The target is the Peptidase A2 domain-containing protein from Agaricomycetes.

Target sequence: MNSKIDRPRRSKAYESCLATYVNINGMEAFTLFDSGSSTDAISPDFARVSNTRIHTLDKPVPLQLGTVGSRASINYGVKTLVEFGNRVEEKYYLDVVNIDRYDAILGAPFMRRFGIRLDFESNLIIVSDMAIRALLPEEEATLLRSRDARRDGGENRQAH

Starting binder sequence: DSELIDAVADDEDEALRIVRRYFAGSRGDVRIVQVAFSISDPAYVFAVRIDGELRRYRVRERQ

The predicted pose of the binder on its target:
Amino acid sequence: MNSKIDRPRRSKAYESCLATYVNINGMEAFTLFDSGSSTDAISPDFARVSNTRIHTLDKPVPLQLGTVGSRASINYGVKTLVEFGNRVEEKYYLDVVNIDRYDAILGAPFMRRFGIRLDFESNLIIVSDMAIRALLPEEEATLLRSRDARRDGGENRQAH
Amino acid sequence: DSELIDAVADDEDEALRIVRRYFAGSRGDVRIVQVAFSISDPAYVFAVRIDGELRRYRVRERQ
Repeated sequence: MNSKIDRPRRSKAYESCLATYVNINGMEAFTLFDSGSSTDAISPDFARVSNTRIHTLDKPVPLQLGTVGSRASINYGVKTLVEFGNRVEEKYYLDVVNIDRYDAILGAPFMRRFGIRLDFESNLIIVSDMAIRALLPEEEATLLRSRDARRDGGENRQAH
Repeated sequence: DSELIDAVADDEDEALRIVRRYFAGSRGDVRIVQVAFSISDPAYVFAVRIDGELRRYRVRERQ
């Protein structure tokens, strides 16, 4: 309590998670590949704008993401086209769950089914023969700024 | 599936310059949304959104 330590300073590249675009129902979804997630999920906003059909589950399912303390119920799901690298699944199930920053989270089920390897050293997401580069911090920043403009009605986005 | 650009590159930066030059002067919204490398057939693969349509372009790795 009387002693303090400094939080380590890290470059943005060192702190970045592995995220890239995944085609979900014909639209590019900004997607986190999260080995700590026991489920695959899509945000309600992205499900709506991509025109996926949202179905109510017969029974709510408890959800625990890879972070401590998250407790929620899954009440909705979609089955839709998911394409990543050279892999295509015509009717892949995703939970509909509120997600910050990302349009989707692909977890252990997806990564096992598609044979995904995560390479933090090279900043790659590898599926079969394809090594797909995760977005760089500046690319993510540009994307997230663009999404904030859409949420605000788009009038805040100026040239420059 | 993917179109082969008639060029070779030593690394991703050179491949990116080749792809940008290939689309130089193009009208409309052209954005590179994904960069990948094909391992067994060594090539840099770029997913490019062109007026809402996603297309893929390859640049072979120099041997």

All structures and effects on binding described here come from computer prediction, not from laboratory measurement.

## Mutant 1

Does the edit Val45Ile leave the binder binding the target better or worse than its parent, the starting design?

Prediction: Neither; binding looks about equal. On the binder's second strand, valine and the slightly larger isoleucine both rest against the target's Met130. Binder Glu12 gains close contact with target Arg133, to no evident benefit. The parent keeps Val45.

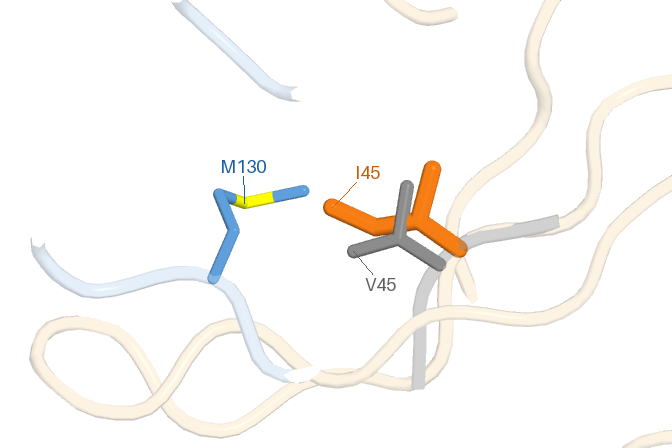
Val45Ile beside target Met130, with the old side chain in gray, the new one in orange and target residues in blue. In every panel, a dashed line is a polar contact in that particular model; the description keeps to bonds found in a majority of the models.

## Mutant 2

Would Glu3Arg make the binder better?

Prediction: Probably not; it looks unchanged. Neither side chain makes lasting contact with the target from this binder loop, which may be why reversing the charge matters so little. Glu3 stays.

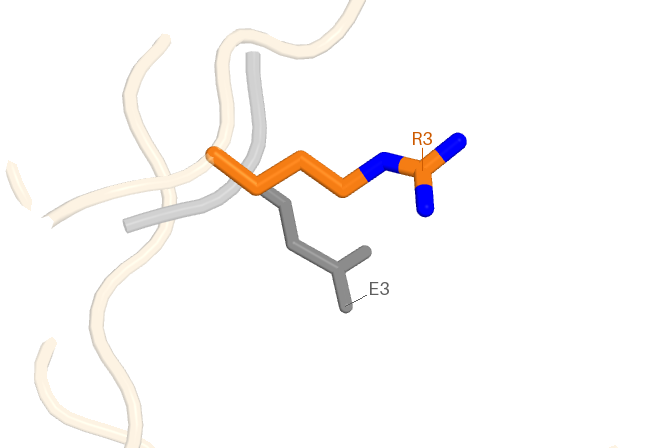
Glu3Arg, with no target residue near enough to draw.

## Mutant 3

Would you expect Ser38Asn to improve, impair or maintain binding?

Prediction: It likely improves binding. Serine, on the binder's first strand, hydrogen-bonds to target Asp129, whereas the longer asparagine lies against target Met130. Binder Ile39 and Ser40 each lose a backbone hydrogen bond to Asp129, while Ser40 settles against that residue. The closer fit seems to outweigh the lost bonds, and this mutant becomes the parent.

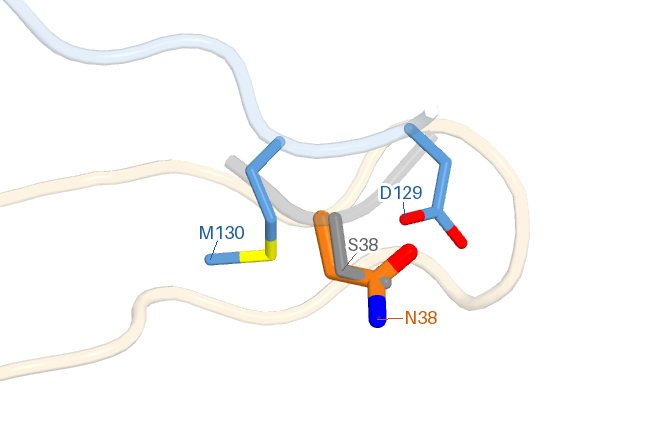
Ser38Asn with target Asp129 and Met130.

## Mutant 4

Does the binder bind the target better with Leu16Phe?

Prediction: No, about the same. Leucine in the binder's first helix has no stable target contact, while phenylalanine reaches His160. That is the target's last residue, and a chain end may be too mobile to offer much grip. Leu16 is retained.

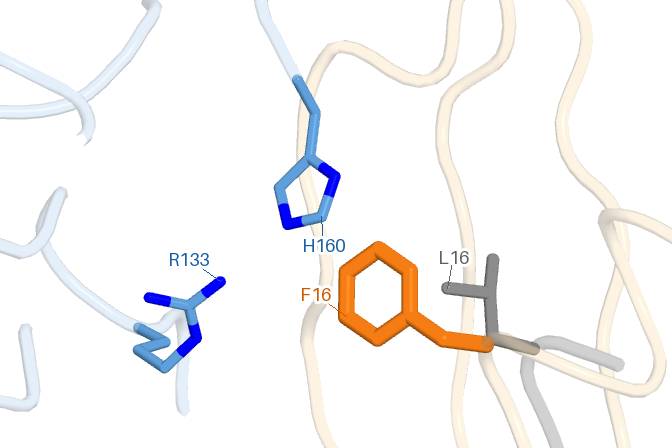
Leu16Phe with target Arg133 and His160.

## Mutant 5

After Ile39Met, does the binder bind the target more or less avidly?

Prediction: More avidly, it seems. In the loop after the binder's first strand, both residues lie against target Asp129 and share a backbone hydrogen bond with it. Methionine is unbranched and more flexible, but the unchanged contacts do not explain the gain. Met39 passes into the parent.

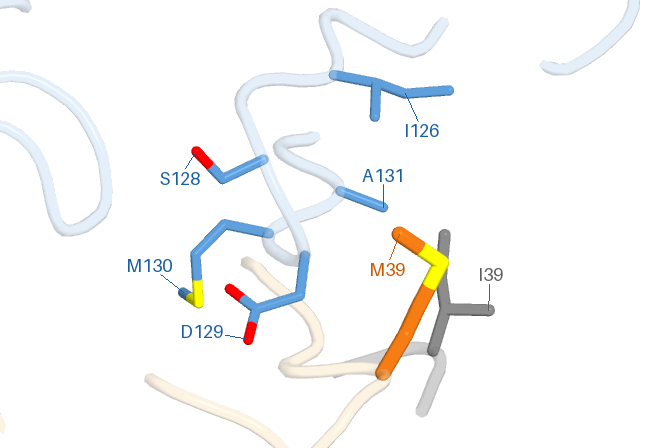
Ile39Met with target Ile126, Ser128, Asp129, Met130 and Ala131.

## Mutant 6

Should the mutant carrying both Arg31Thr and Val35Ala bind the target worse than the parent?

Prediction: No, it should bind better. Both positions are on the binder's first strand. Neither arginine nor threonine at 31 holds a steady target contact, and alanine at 35 keeps valine's backbone hydrogen bond to target Arg133. The contacts reveal no cause, and neither edit can be credited alone. Both are carried forward.

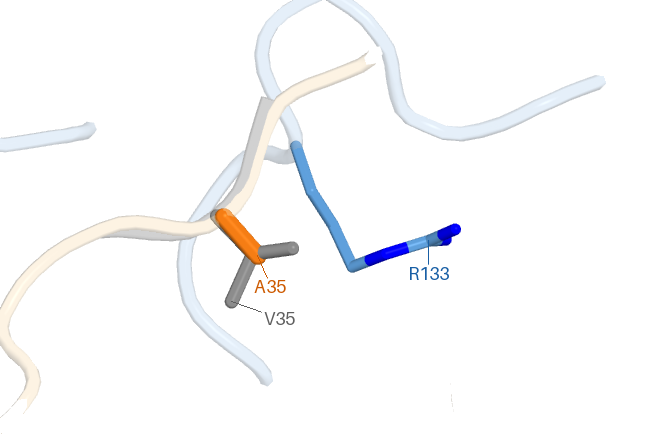
Val35Ala beside target Arg133.

## Mutant 7

Does Met39Ile leave the binder binding the target better or worse than the parent?

Prediction: Better. In this parent, Met39 touches target Ala131 as well as Asp129, and isoleucine keeps both contacts and the backbone hydrogen bond. Elsewhere, binder Glu12 closes against target Arg133, and binder Arg49 against target Arg150.

This reverses an earlier favorable edit, but positions 31 and 35 have since changed, so the preference at 39 may depend on the surrounding sequence. The new parent carries Ile39.

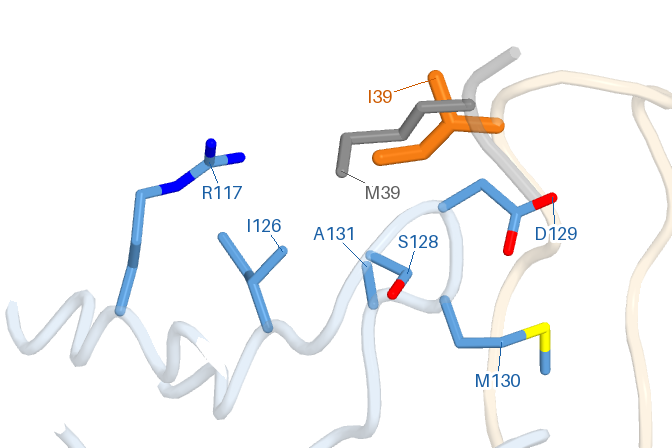
Met39Ile with target Arg117, Ile126, Ser128, Asp129, Met130 and Ala131.

## Mutant 8

Would Thr31Leu make the binder better?

Prediction: Probably not; it looks unchanged. The binder's threonine now grazes Leu143 in a target helix, and leucine makes fuller hydrophobic contact there. However, binder Ile39 loses touch with target Ala131, so the changes may cancel. Thr31 remains.

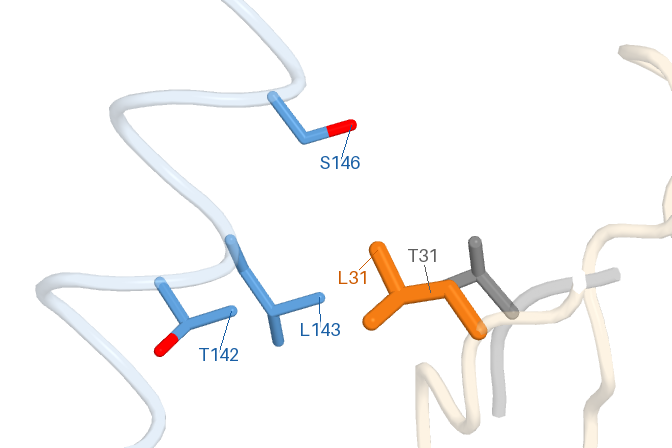
Thr31Leu with target Thr142, Leu143 and Ser146.

## Mutant 9

Would you expect Ala35Ser together with Ala36Asn to improve, impair or maintain binding?

Prediction: The pair likely impairs it severely. In the parent, Ala35 shares a backbone hydrogen bond with target Arg133, and Ala36 sits against target Ile132. The mutant cannot be placed reliably on the target, so its contacts are unknown. Polar side chains may disturb this closely paired stretch of strand, though the blame cannot be divided between the edits. Both alanines stay.

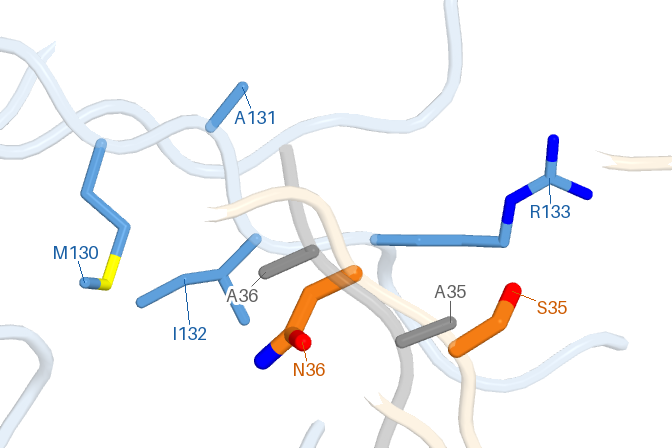
Ala35Ser and Ala36Asn with target Met130, Ala131, Ile132 and Arg133.

## Mutant 10

Does the binder bind the target better with Glu12Trp?

Prediction: No, about the same. From the binder's first helix, glutamate both leans against target Arg133 and forms a salt bridge with it. Tryptophan keeps only the close contact. An aromatic ring can sit favorably against arginine, which may make up for the lost charge pair. The parent keeps Glu12.

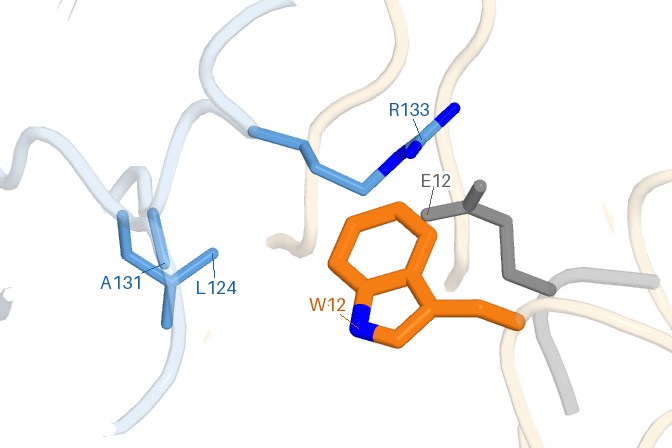
Glu12Trp with target Leu124, Ala131 and Arg133.

## Mutant 11

After Glu12Gln and Ala35Gly together, does the binder bind the target more or less avidly?

Prediction: Less avidly, it seems. Glutamine still touches target Arg133 but cannot form the salt bridge. Glycine keeps the backbone hydrogen bond to Arg133, although its flexibility may loosen the strand. Binder Arg49 also leaves target Arg150, ending both a contact and a like-charge encounter. Either edit could be responsible, and neither is kept.

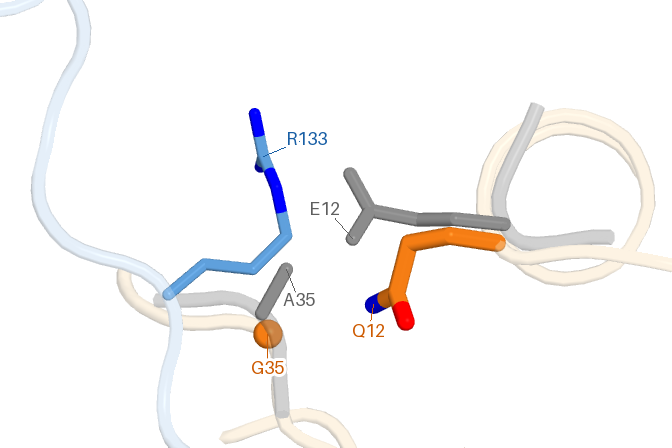
Glu12Gln and Ala35Gly with target Arg133.

## Mutant 12

Should the Val33Ala mutant bind the target worse than the parent?

Prediction: Yes, far worse. On the binder's first strand, valine rests against target Tyr21, as does the smaller alanine. Yet binder Glu12 loses its snug fit with target Arg133, binder Ile39 parts from target Ala131, and binder Arg49 loses a salt bridge to target Glu28. Valine's branched bulk may brace the strand and thereby the wider interface. Val33 stays.

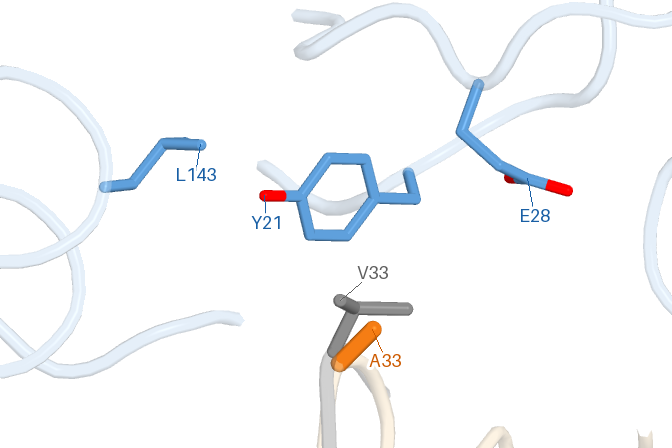
Val33Ala with target Tyr21, Glu28 and Leu143.

## Mutant 13

Does Leu54Phe leave the binder binding the target better or worse than the parent?

Prediction: Worse. Leucine, on the binder's third strand, only brushes target Glu28. Phenylalanine presses against target Glu28 and Tyr21, and the binder shifts position. Binder Arg56 replaces Arg49 as Glu28's salt-bridge partner, while binder Glu12 and Ile39 lose their close fit with target Arg133 and Ala131, respectively. The ring appears to win local contact at the expense of the overall fit. Leu54 is retained.

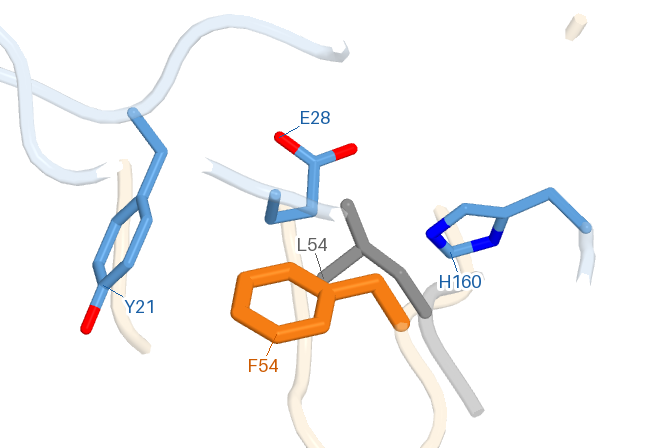
Leu54Phe with target Tyr21, Glu28 and His160.

## Mutant 14

Would Leu54Lys make the binder better?

Prediction: Probably not; it looks much worse. Lysine turns leucine's glancing contact with target Glu28 into a salt bridge, but binder Arg49 loses its own bridge to that residue. Binder Val33 also parts from target Tyr21, and binder Ile39 from target Ala131. As with phenylalanine, engaging Glu28 from this position seems to displace more useful contacts. The parent is unchanged.

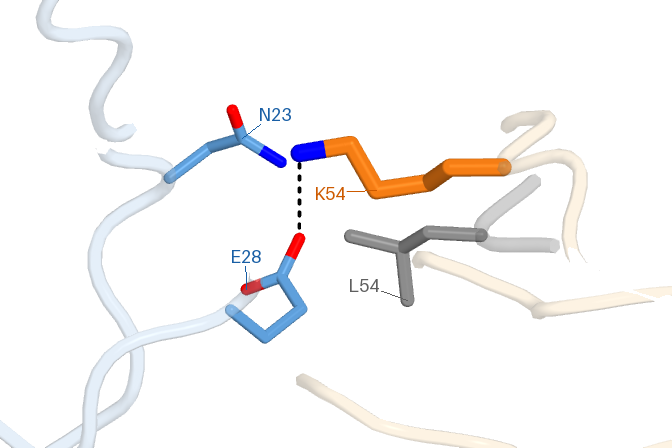
Leu54Lys with target Asn23 and Glu28.

## Mutant 15

Would you expect Glu12Asp to improve, impair or maintain binding?

Prediction: It likely impairs binding greatly. Aspartate has glutamate's charge but is one carbon shorter, and it loses all steady contact with target Arg133. Binder Ile39 loses target Ala131, and binder Arg49 trades close contact with target Arg150 for target Glu28. Since tryptophan is tolerated here, reach seems to matter more than charge alone. Glu12 stays.

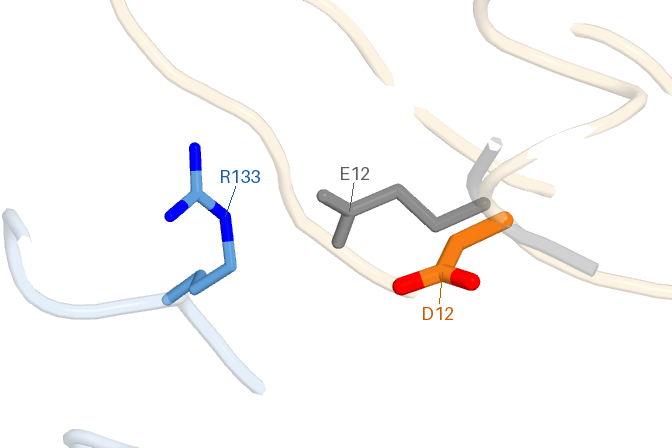
Glu12Asp beside target Arg133.

## Mutant 16

Does the binder bind the target better with Ser40His?

Prediction: No, far worse. In the binder loop, serine nestles against target Asp129 and hydrogen-bonds to it. Histidine still touches Asp129 but loses the bond. A small hydroxyl group probably meets the carboxylate in a geometry that the bulky ring cannot match. Ser40 remains.

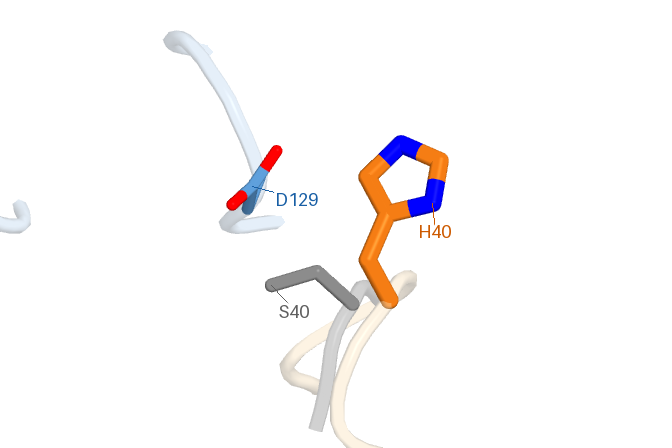
Ser40His beside target Asp129.

## Mutant 17

After Ala36Gly, does the binder bind the target more or less avidly?

Prediction: Less avidly, it seems. Alanine's methyl group sits against target Ile132, whereas glycine only skims target Ala131, Ile132 and Arg133. Binder Glu12 also loses its snug fit with Arg133. Removing the methyl probably costs both hydrophobic contact and strand rigidity. Ala36 is kept.

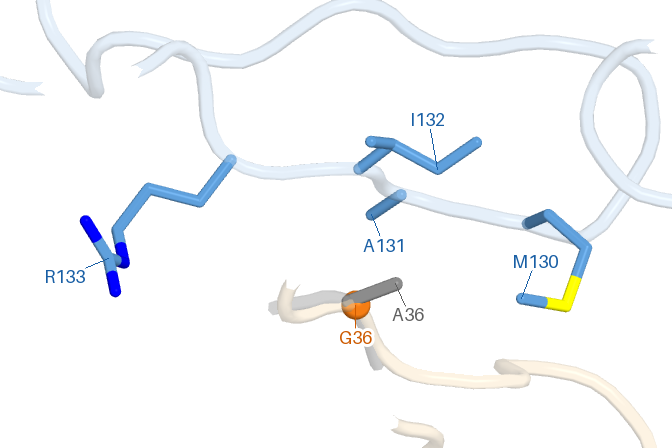
Ala36Gly with target Met130, Ala131, Ile132 and Arg133.

## What this target wants from a binder

The best design overall is mutant 7, which differs from the start by Arg31Thr, Val35Ala and Ser38Asn. It is predicted to bind far better than the starting design, with a confidently modelled interface.

Final binder sequence: DSELIDAVADDEDEALRIVRRYFAGSRGDVTIVQAAFNISDPAYVFAVRIDGELRRYRVRERQ

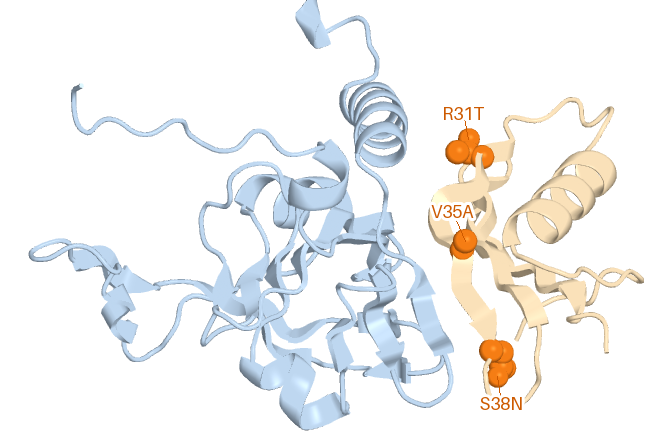
The final complex, with the target in pale blue, the binder in pale orange and side chains that differ from the start as orange spheres.

The predictions favor a binder strand paired along the target's backbone, with binder Ala35, Phe37 and Ile39 hydrogen-bonding to target Arg133, Ala131 and Asp129, respectively. Binder Gln34 adds hydrogen bonds to target Thr20 and Tyr21 and lies against target Ile132.

Along this stretch of the binder, they favor branched valine at 33 against target Tyr21, alanine's methyl at 36 against target Ile132, and asparagine at 38 against target Met130, which also accepts valine or isoleucine from binder position 45. Binder position 39 takes a hydrophobic residue, isoleucine in the final context, and position 40 favors serine's small hydroxyl for target Asp129.

Farther out, binder position 12 appears to need enough reach to meet target Arg133, as glutamate and tryptophan have. Leucine is preferred at 54, perhaps because it leaves target Glu28 to binder Arg49.

The predictions argue against shortening binder residues 12, 33 or 36, making 35 and 36 polar together, combining Gln12 with Gly35, or placing histidine at 40 or phenylalanine or lysine at 54. Extra peripheral contacts from 16 and 31 bring no predicted gain, and a new contact appears to be a poor trade when it unsettles those already in place.